The starting design is a 122-residue nanobody that sits against a phage tail protein from Bradyrhizobium, making most of its contacts through CDR3 and CDR2.

Target sequence: MPVGEYVSPDGRLKFLVTCPDGDWTVGFDGFPWHTHGSILAELSGQDEISAVERFLADLIGNVSVIALTRISGELTSVWVTDDPQGALRDCRKYGQDDETVEFRLWNGTRVDI

Starting nanobody: EVQLVESGGGLVQPGRSLTLSCAASGFTFSKVIMGWYRQAPGKQRELVAAILGGSTEYADSVKGRFTISRDNAKNSIYLQMNSLRPEDTALYYCALPSSIGFADDYRGASYWGQGTQVTVSS

Predicted starting complex, target first:
Amino acid sequence: MPVGEYVSPDGRLKFLVTCPDGDWTVGFDGFPWHTHGSILAELSGQDEISAVERFLADLIGNVSVIALTRISGELTSVWVTDDPQGALRDCRKYGQDDETVEFRLWNGTRVDI
Amino acid sequence: EVQLVESGGGLVQPGRSLTLSCAASGFTFSKVIMGWYRQAPGKQRELVAAILGGSTEYADSVKGRFTISRDNAKNSIYLQMNSLRPEDTALYYCALPSSIGFADDYRGASYWGQGTQVTVSS
Repeated sequence: MPVGEYVSPDGRLKFLVTCPDGDWTVGFDGFPWHTHGSILAELSGQDEISAVERFLADLIGNVSVIALTRISGELTSVWVTDDPQGALRDCRKYGQDDETVEFRLWNGTRVDI
Repeated sequence: EVQLVESGGGLVQPGRSLTLSCAASGFTFSKVIMGWYRQAPGKQRELVAAILGGSTEYADSVKGRFTISRDNAKNSIYLQMNSLRPEDTALYYCALPSSIGFADDYRGASYWGQGTQVTVSS
């Protein structure tokens, strides 16, 4: 699995795959959410490299659901969610008054919850 | 029904220690990421520490002072807080981050407890 940058077809999202000091780390450029190869391996039962490759393939293959949070219209968070209903509920319950969350696939397709 | 119940907060002097506990129920505990978050007055909830299996992550502000741990048999996580500072004063929450990753605030987390107050004051 190569270290790399992956830009969405609409150019709006950049996903980073890095491996500093052997710690596979993946996330969206400019946003705090991330995960680790060790986490993905534990969840899937695969080795770290295979787990990262599968995660990336699901993301780029438009299987994964991407959550986007805006505060006052500004994009402040981007992450992959396995529970979009929960993410919506938490935004309504814990988010700021001007905070919203929306969902999409890598290719830009809107996901309605 | 997912339930998370925090305990162990209190008023302590700077430099002292506290241990927070979170009892969880209503899900398969061993296969989810669990985390501690905190919210100081006037601020958003921020990640303090998270754990899955042997993998842990800490906010920079607590690294070296706080330790998260997990007891799968008791369906519980703990936060050992050493060398407490006034800026650690906050309502501390146990939560499930998104099942696959971490963020530096509440975003990406699901299911929250009620919180336990930690006040560090001379």

Residues are numbered sequentially along each chain, without an antibody scheme. CDR3 runs along target loop Pro32 to His36 and extends to target Thr69, Asp82, Tyr94 and Glu99. CDR2 lies against the target helix spanning Ser38 to Leu43, while binder framework residues Arg45 and Trp112 meet target Tyr94. All structures and binding effects here are computed, not measured. Each mutant is built on and compared with the reference, the best design so far.

The first mutant is Ala103Val/Tyr106His. Binder Ala103 touches target Trp33, while Tyr106 rests on target Tyr94 and Gly95 and hydrogen-bonds to Glu99. The pair makes predicted binding about the same, and the reference stays. Val103 keeps the tryptophan contact, but His106 has no lasting partner. New hydrogen bonds from binder Ser98 and Ser110 to target residues 81 to 83 may offset that loss.

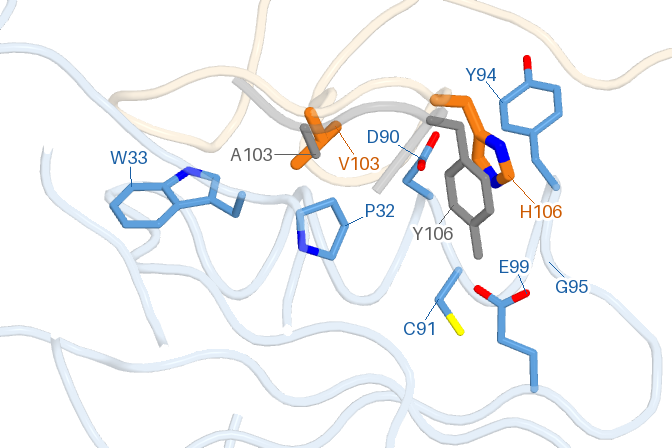
Ala103Val/Tyr106His near target Trp33, Tyr94 and Glu99, with old side chains gray, new ones orange and target residues blue. Throughout, dashed lines are the polar contacts of just the one model drawn; the description keeps to bonds found in a majority of the models.

Tyr106His/Arg107Val changes the same tyrosine along with binder Arg107, which contacts target Thr69 and forms a salt bridge with Glu99. With both in place, the modelled nanobody plausibly binds about as well, and neither is kept. His106 hydrogen-bonds to target Glu99 and Val107 finds target Trp79, so a new hydrophobic contact may compensate for the missing ion pair.

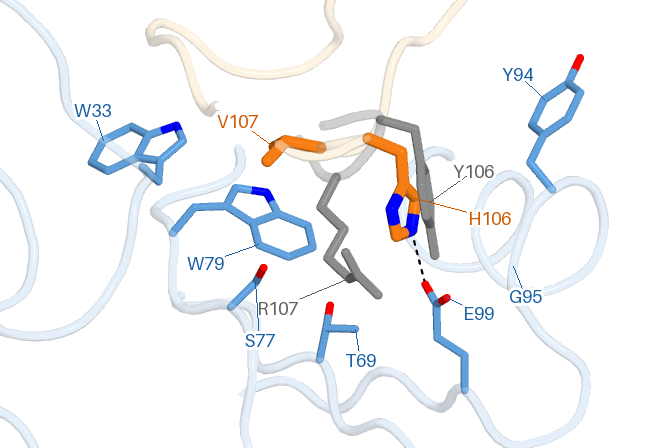
Tyr106His/Arg107Val with target Thr69, Trp79, Tyr94 and Glu99.

Phe102Ile replaces a binder residue whose ring lies against target His36 and Ile39 and whose backbone pairs with that of His34. The computed call is that binding is up, and this becomes the reference. Ile102 retains the backbone bond and the Ile39 contact. Binder Ile100 now reaches target Leu40, and Arg107 hydrogen-bonds to target Thr69, suggesting that the smaller branched side chain lets CDR3 settle more closely.

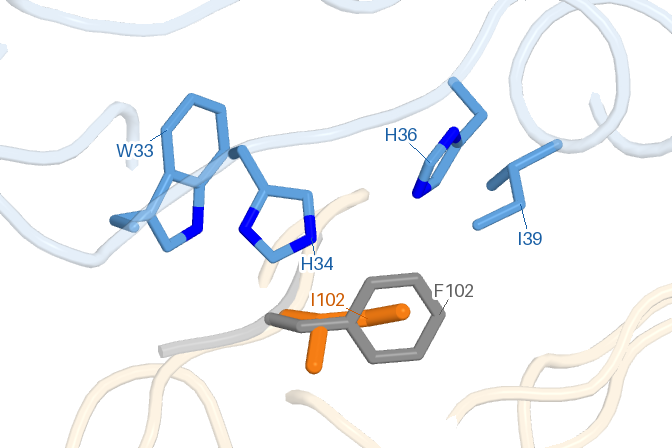
Phe102Ile beside target His34, His36 and Ile39.

Ser55Ile removes a CDR2 hydroxyl that hydrogen-bonds to target Ser38. Per the model, it probably leaves recognition intact, and the reference is unchanged. Ile55 covers target Ser38, Ile39 and Glu42, while binder Ile100 loses target Leu40. The added packing seems roughly to balance what is given up.

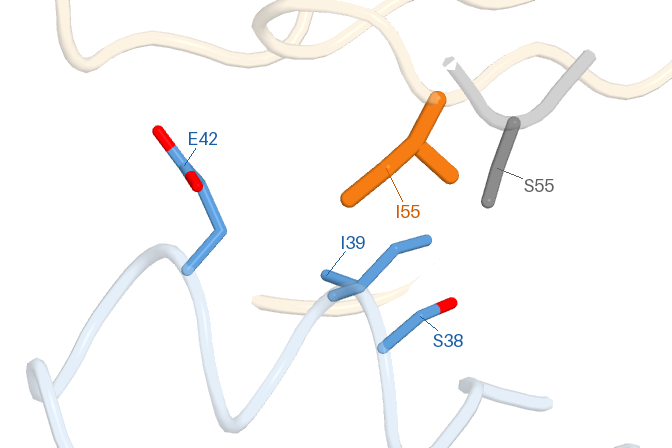
Ser55Ile against target Ser38, Ile39 and Glu42.

Ile100Arg/Ala103Asn alters two CDR3 positions. Binder Ile100 sits among target Leu40, Leu43 and Phe55, its backbone bonded to Thr35, and binder Ala103 touches target Trp33. The pair makes predicted binding much stronger and is carried forward. Arg100 retains target Thr35, Leu43 and Phe55 and adds a salt bridge to Asp82. Asn103 stays on target Trp33 and hydrogen-bonds to Ser77, and binder Ser98 gains a backbone bond to target Asp82. Both new side chains appear to suit hydrophobic surfaces with polar edges, though neither can be credited alone.

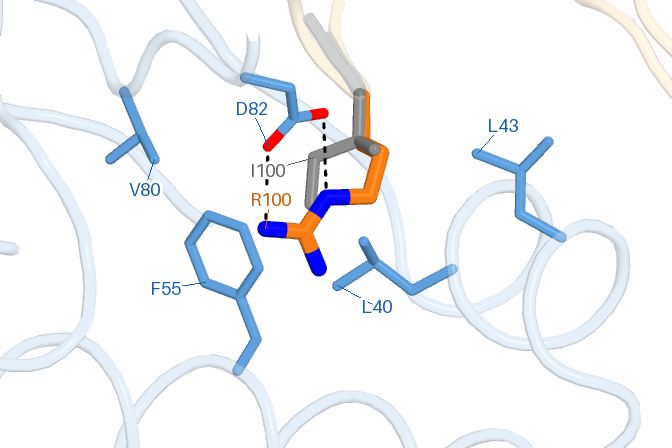
Ile100Arg among target Leu40, Leu43, Phe55 and Asp82.

Gly101Trp puts an indole where the binder's glycine only grazes target Trp33, His34 and Thr35. With it in place, the nanobody is expected to bind far worse, so glycine stays. Trp101 contacts target Trp33, Thr35, Phe55 and Val80, but binder Ser98 loses its backbone bond to target Asp82 and Ser99 lets go of target Trp33. The bulk probably pushes the neighbouring loop residues out of position.

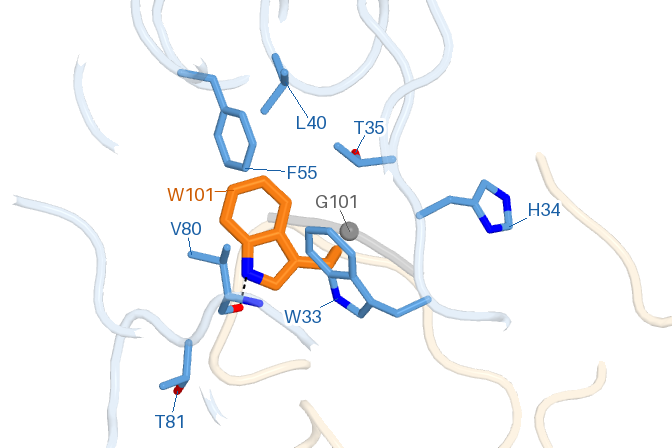
Gly101Trp with target Trp33, Thr35, Phe55 and Val80.

In Glu57Thr/Ser98Val, the original glutamate hydrogen-bonds to target His34 and His36, and the serine pairs with the backbone of target Asp82. The prediction is that binding is sharply down, and the mutant is dropped. Val98 preserves the backbone bond and touches target Asp83, whereas Thr57 makes no stable contact. Losing the histidine bonds is a likely cause, although binder Tyr106 also sheds packing and the two mutations are not separated.

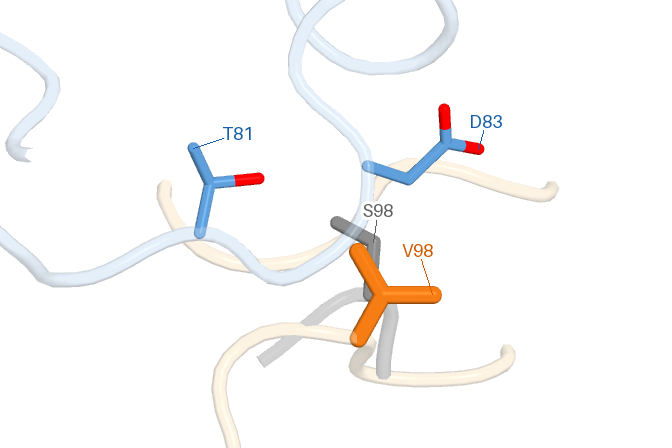
Ser98Val near target Thr81 and Asp83.

Ile102Ser/Asp104Pro replaces a binder isoleucine lying against target His34 and Ile39 and an aspartate touching target Pro32. The model says this probably impairs recognition severely, and the reference stands. Pro104 still meets Pro32, and Ser102 keeps the backbone bond to His34 but none of the packing. Position 102 likely needs a hydrophobic side chain, though proline may also strain the loop.

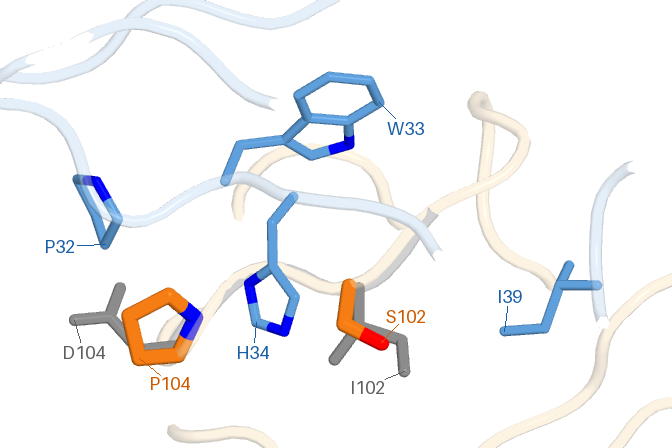
Ile102Ser/Asp104Pro beside target Pro32, His34 and Ile39.

Leu52Ile moves the branch point of a CDR2 side chain resting on target Ile39, Glu42 and Leu43. It makes no real difference to predicted binding, and leucine stays. Ile52 touches the same residues, so this face of the helix seems to accept either shape.

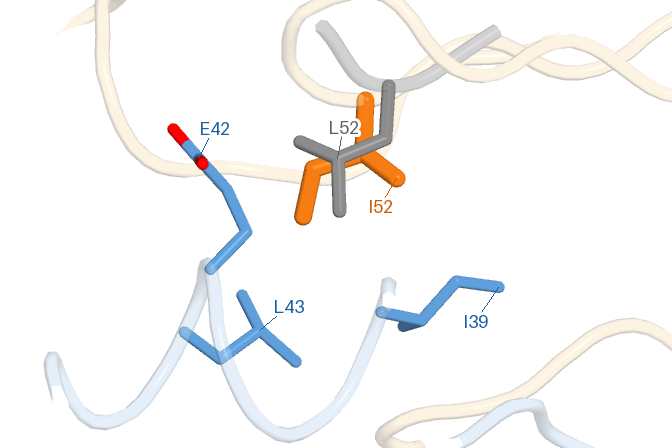
Leu52Ile against target Ile39, Glu42 and Leu43.

Gly101Phe adds a phenyl ring at the binder glycine that skims target Trp33 to Thr35. With this mutation, modelled binding is plausibly much worse, and it is not kept. Phe101 reaches target Trp33, Thr35, Phe55, Val80 and Asp82, yet binder Ser98 and Ser99 lose the same hydrogen bonds as with tryptophan. Both results suggest that a large ring fits here only by disturbing the loop.

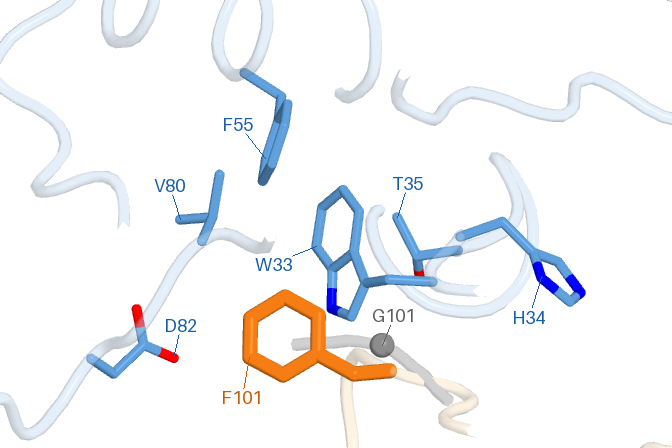
Gly101Phe among target Trp33, Phe55, Val80 and Asp82.

Arg100His exchanges the binder arginine that contacts target Leu43 and Phe55 and pairs with Asp82. The computed call is flat, so arginine remains. His100 keeps the backbone bond to target Thr35, touches Phe55 and hydrogen-bonds to Asp82, while binder Ser99 switches from target Trp33 to Asp82. Hydrogen bonding to this aspartate may therefore serve about as well as a salt bridge.

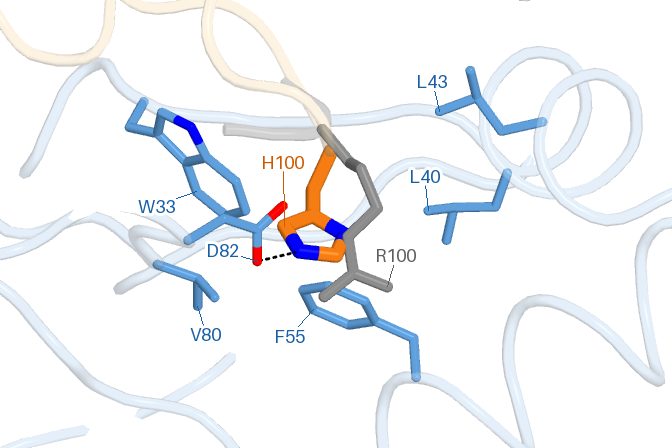
Arg100His with target Leu43, Phe55 and Asp82.

Ser55Ile returns on the current reference, where binder Ser55 only brushes target Ser38. Per the model, it probably enhances recognition, and the mutant becomes the reference. Ile55 settles against target Ser38 and Ile39 with no losses elsewhere. The serine has no hydrogen bond to surrender in this background, which may explain why a previously neutral mutation now helps.

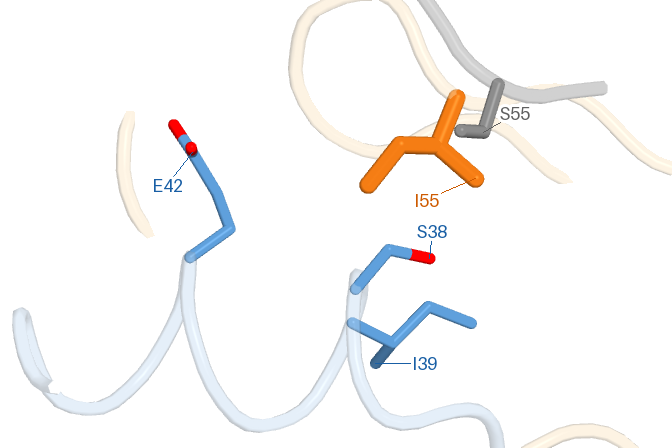
Ser55Ile beside target Ser38, Ile39 and Glu42.

Ile55Ser/Glu57Asp reverts the isoleucine lying on target Ser38 and Ile39 and shortens the glutamate bonded to target His34 and His36. Together they make predicted binding much weaker and are discarded. Ser55 hydrogen-bonds to target Ser38, but Asp57 hardly reaches target His34. The reversion presumably accounts for part of the drop, and the rest suggests that position 57 needs length as well as charge.

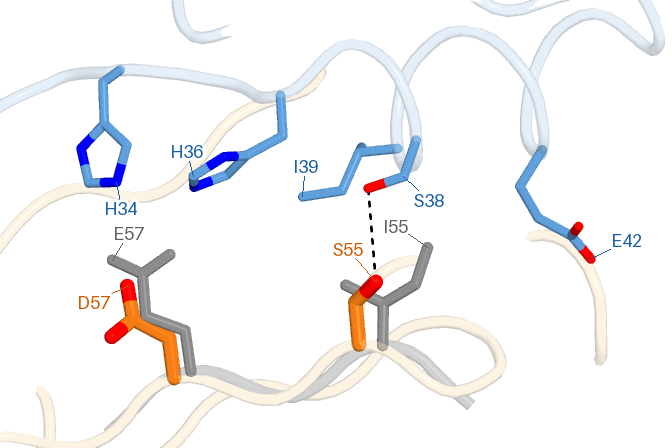
Ile55Ser/Glu57Asp near target His34, His36, Ser38 and Ile39.

Leu52Ile is tried with binder Ile55 present, the leucine still contacting target Ile39, Glu42 and Leu43. The resulting nanobody is expected to bind about the same, and the reference holds. Ile52 preserves those contacts and binder Ile33 picks up target Leu43, again suggesting that the two isomers are interchangeable here.

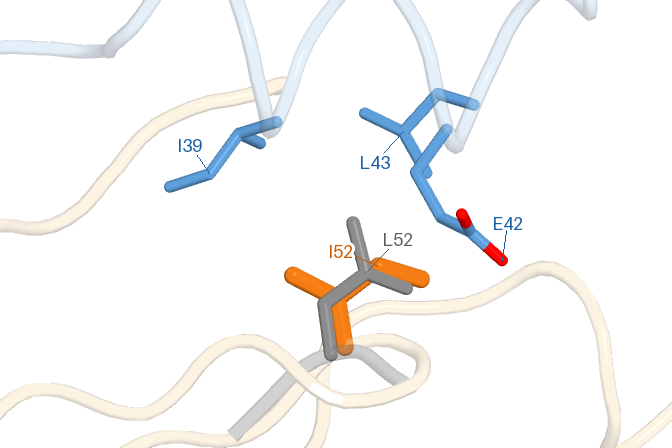
Leu52Ile with target Ile39, Glu42 and Leu43.

Asn103Leu removes the binder amide that lies on target Trp33 and hydrogen-bonds to Ser77. The computed verdict is that binding is far down, so asparagine stays. Leu103 touches target Pro32, Trp33 and Trp79 but cannot form that hydrogen bond, and binder Ile33 loses target Ile39. The wider hydrophobic contact apparently does not repay the loss of a polar partner.

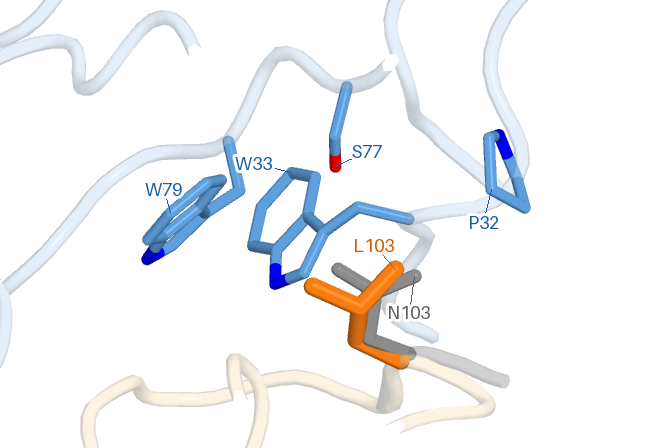
Asn103Leu among target Pro32, Trp33, Ser77 and Trp79.

Gly108Phe/Ser110Tyr replaces a binder glycine in faint contact with target Trp79 and a serine hydrogen-bonded to target Asp90. According to the model, the pair probably impairs recognition greatly, and it is not kept. Phe108 meets target Trp33 and Trp79, and Tyr110 meets target Asp83. The Asp90 bond disappears, as do contacts made by binder Ile33, Arg45 and Asp104, hinting that one or both rings shift the whole nanobody.

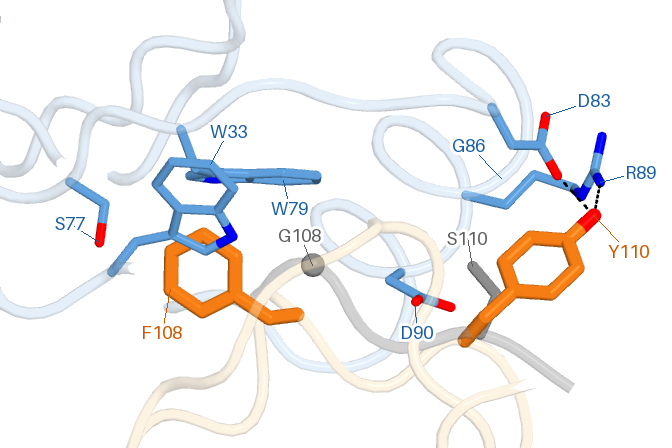
Gly108Phe/Ser110Tyr near target Trp33, Trp79, Asp83 and Asp90.

The best design overall is Ser55Ile/Ile100Arg/Phe102Ile/Ala103Asn. It is predicted to bind far better than the start, with a confidently modelled interface.

Final nanobody: EVQLVESGGGLVQPGRSLTLSCAASGFTFSKVIMGWYRQAPGKQRELVAAILGGITEYADSVKGRFTISRDNAKNSIYLQMNSLRPEDTALYYCALPSSRGINDDYRGASYWGQGTQVTVSS

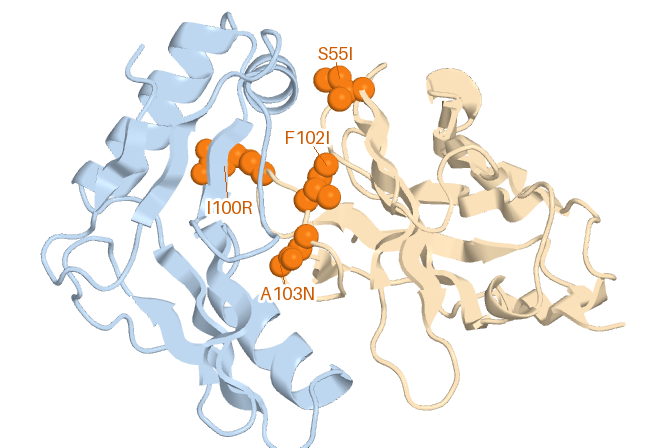
The final complex, with the target pale blue, the binder pale orange and the mutated side chains as orange spheres.

Against this target, the predictions favor a CDR3 held by backbone bonds from binder positions 98, 100 and 102 to target Asp82, Thr35 and His34. They favor Arg or His at 100, combining packing on target Phe55 with a polar link to Asp82, a compact hydrophobe such as Ile at 102, and Asn at 103 to span target Trp33 and Ser77. In CDR2, they prefer Leu or Ile at 52 and, given this CDR3, Ile at 55, both over target Ile39, plus Glu at 57 to reach target His34 and His36. Binder positions 106 and 107 contact the target but tolerate the substitutions tried in the starting background.

The predictions argue against large aromatics at binder position 101 and leucine at 103. On the less direct evidence of double mutants, they also discourage shortening 57, serine at 102 together with proline at 104, and paired aromatics at 108 and 110. Added bulk fares poorly in these models when it costs CDR3 its existing hydrogen bonds.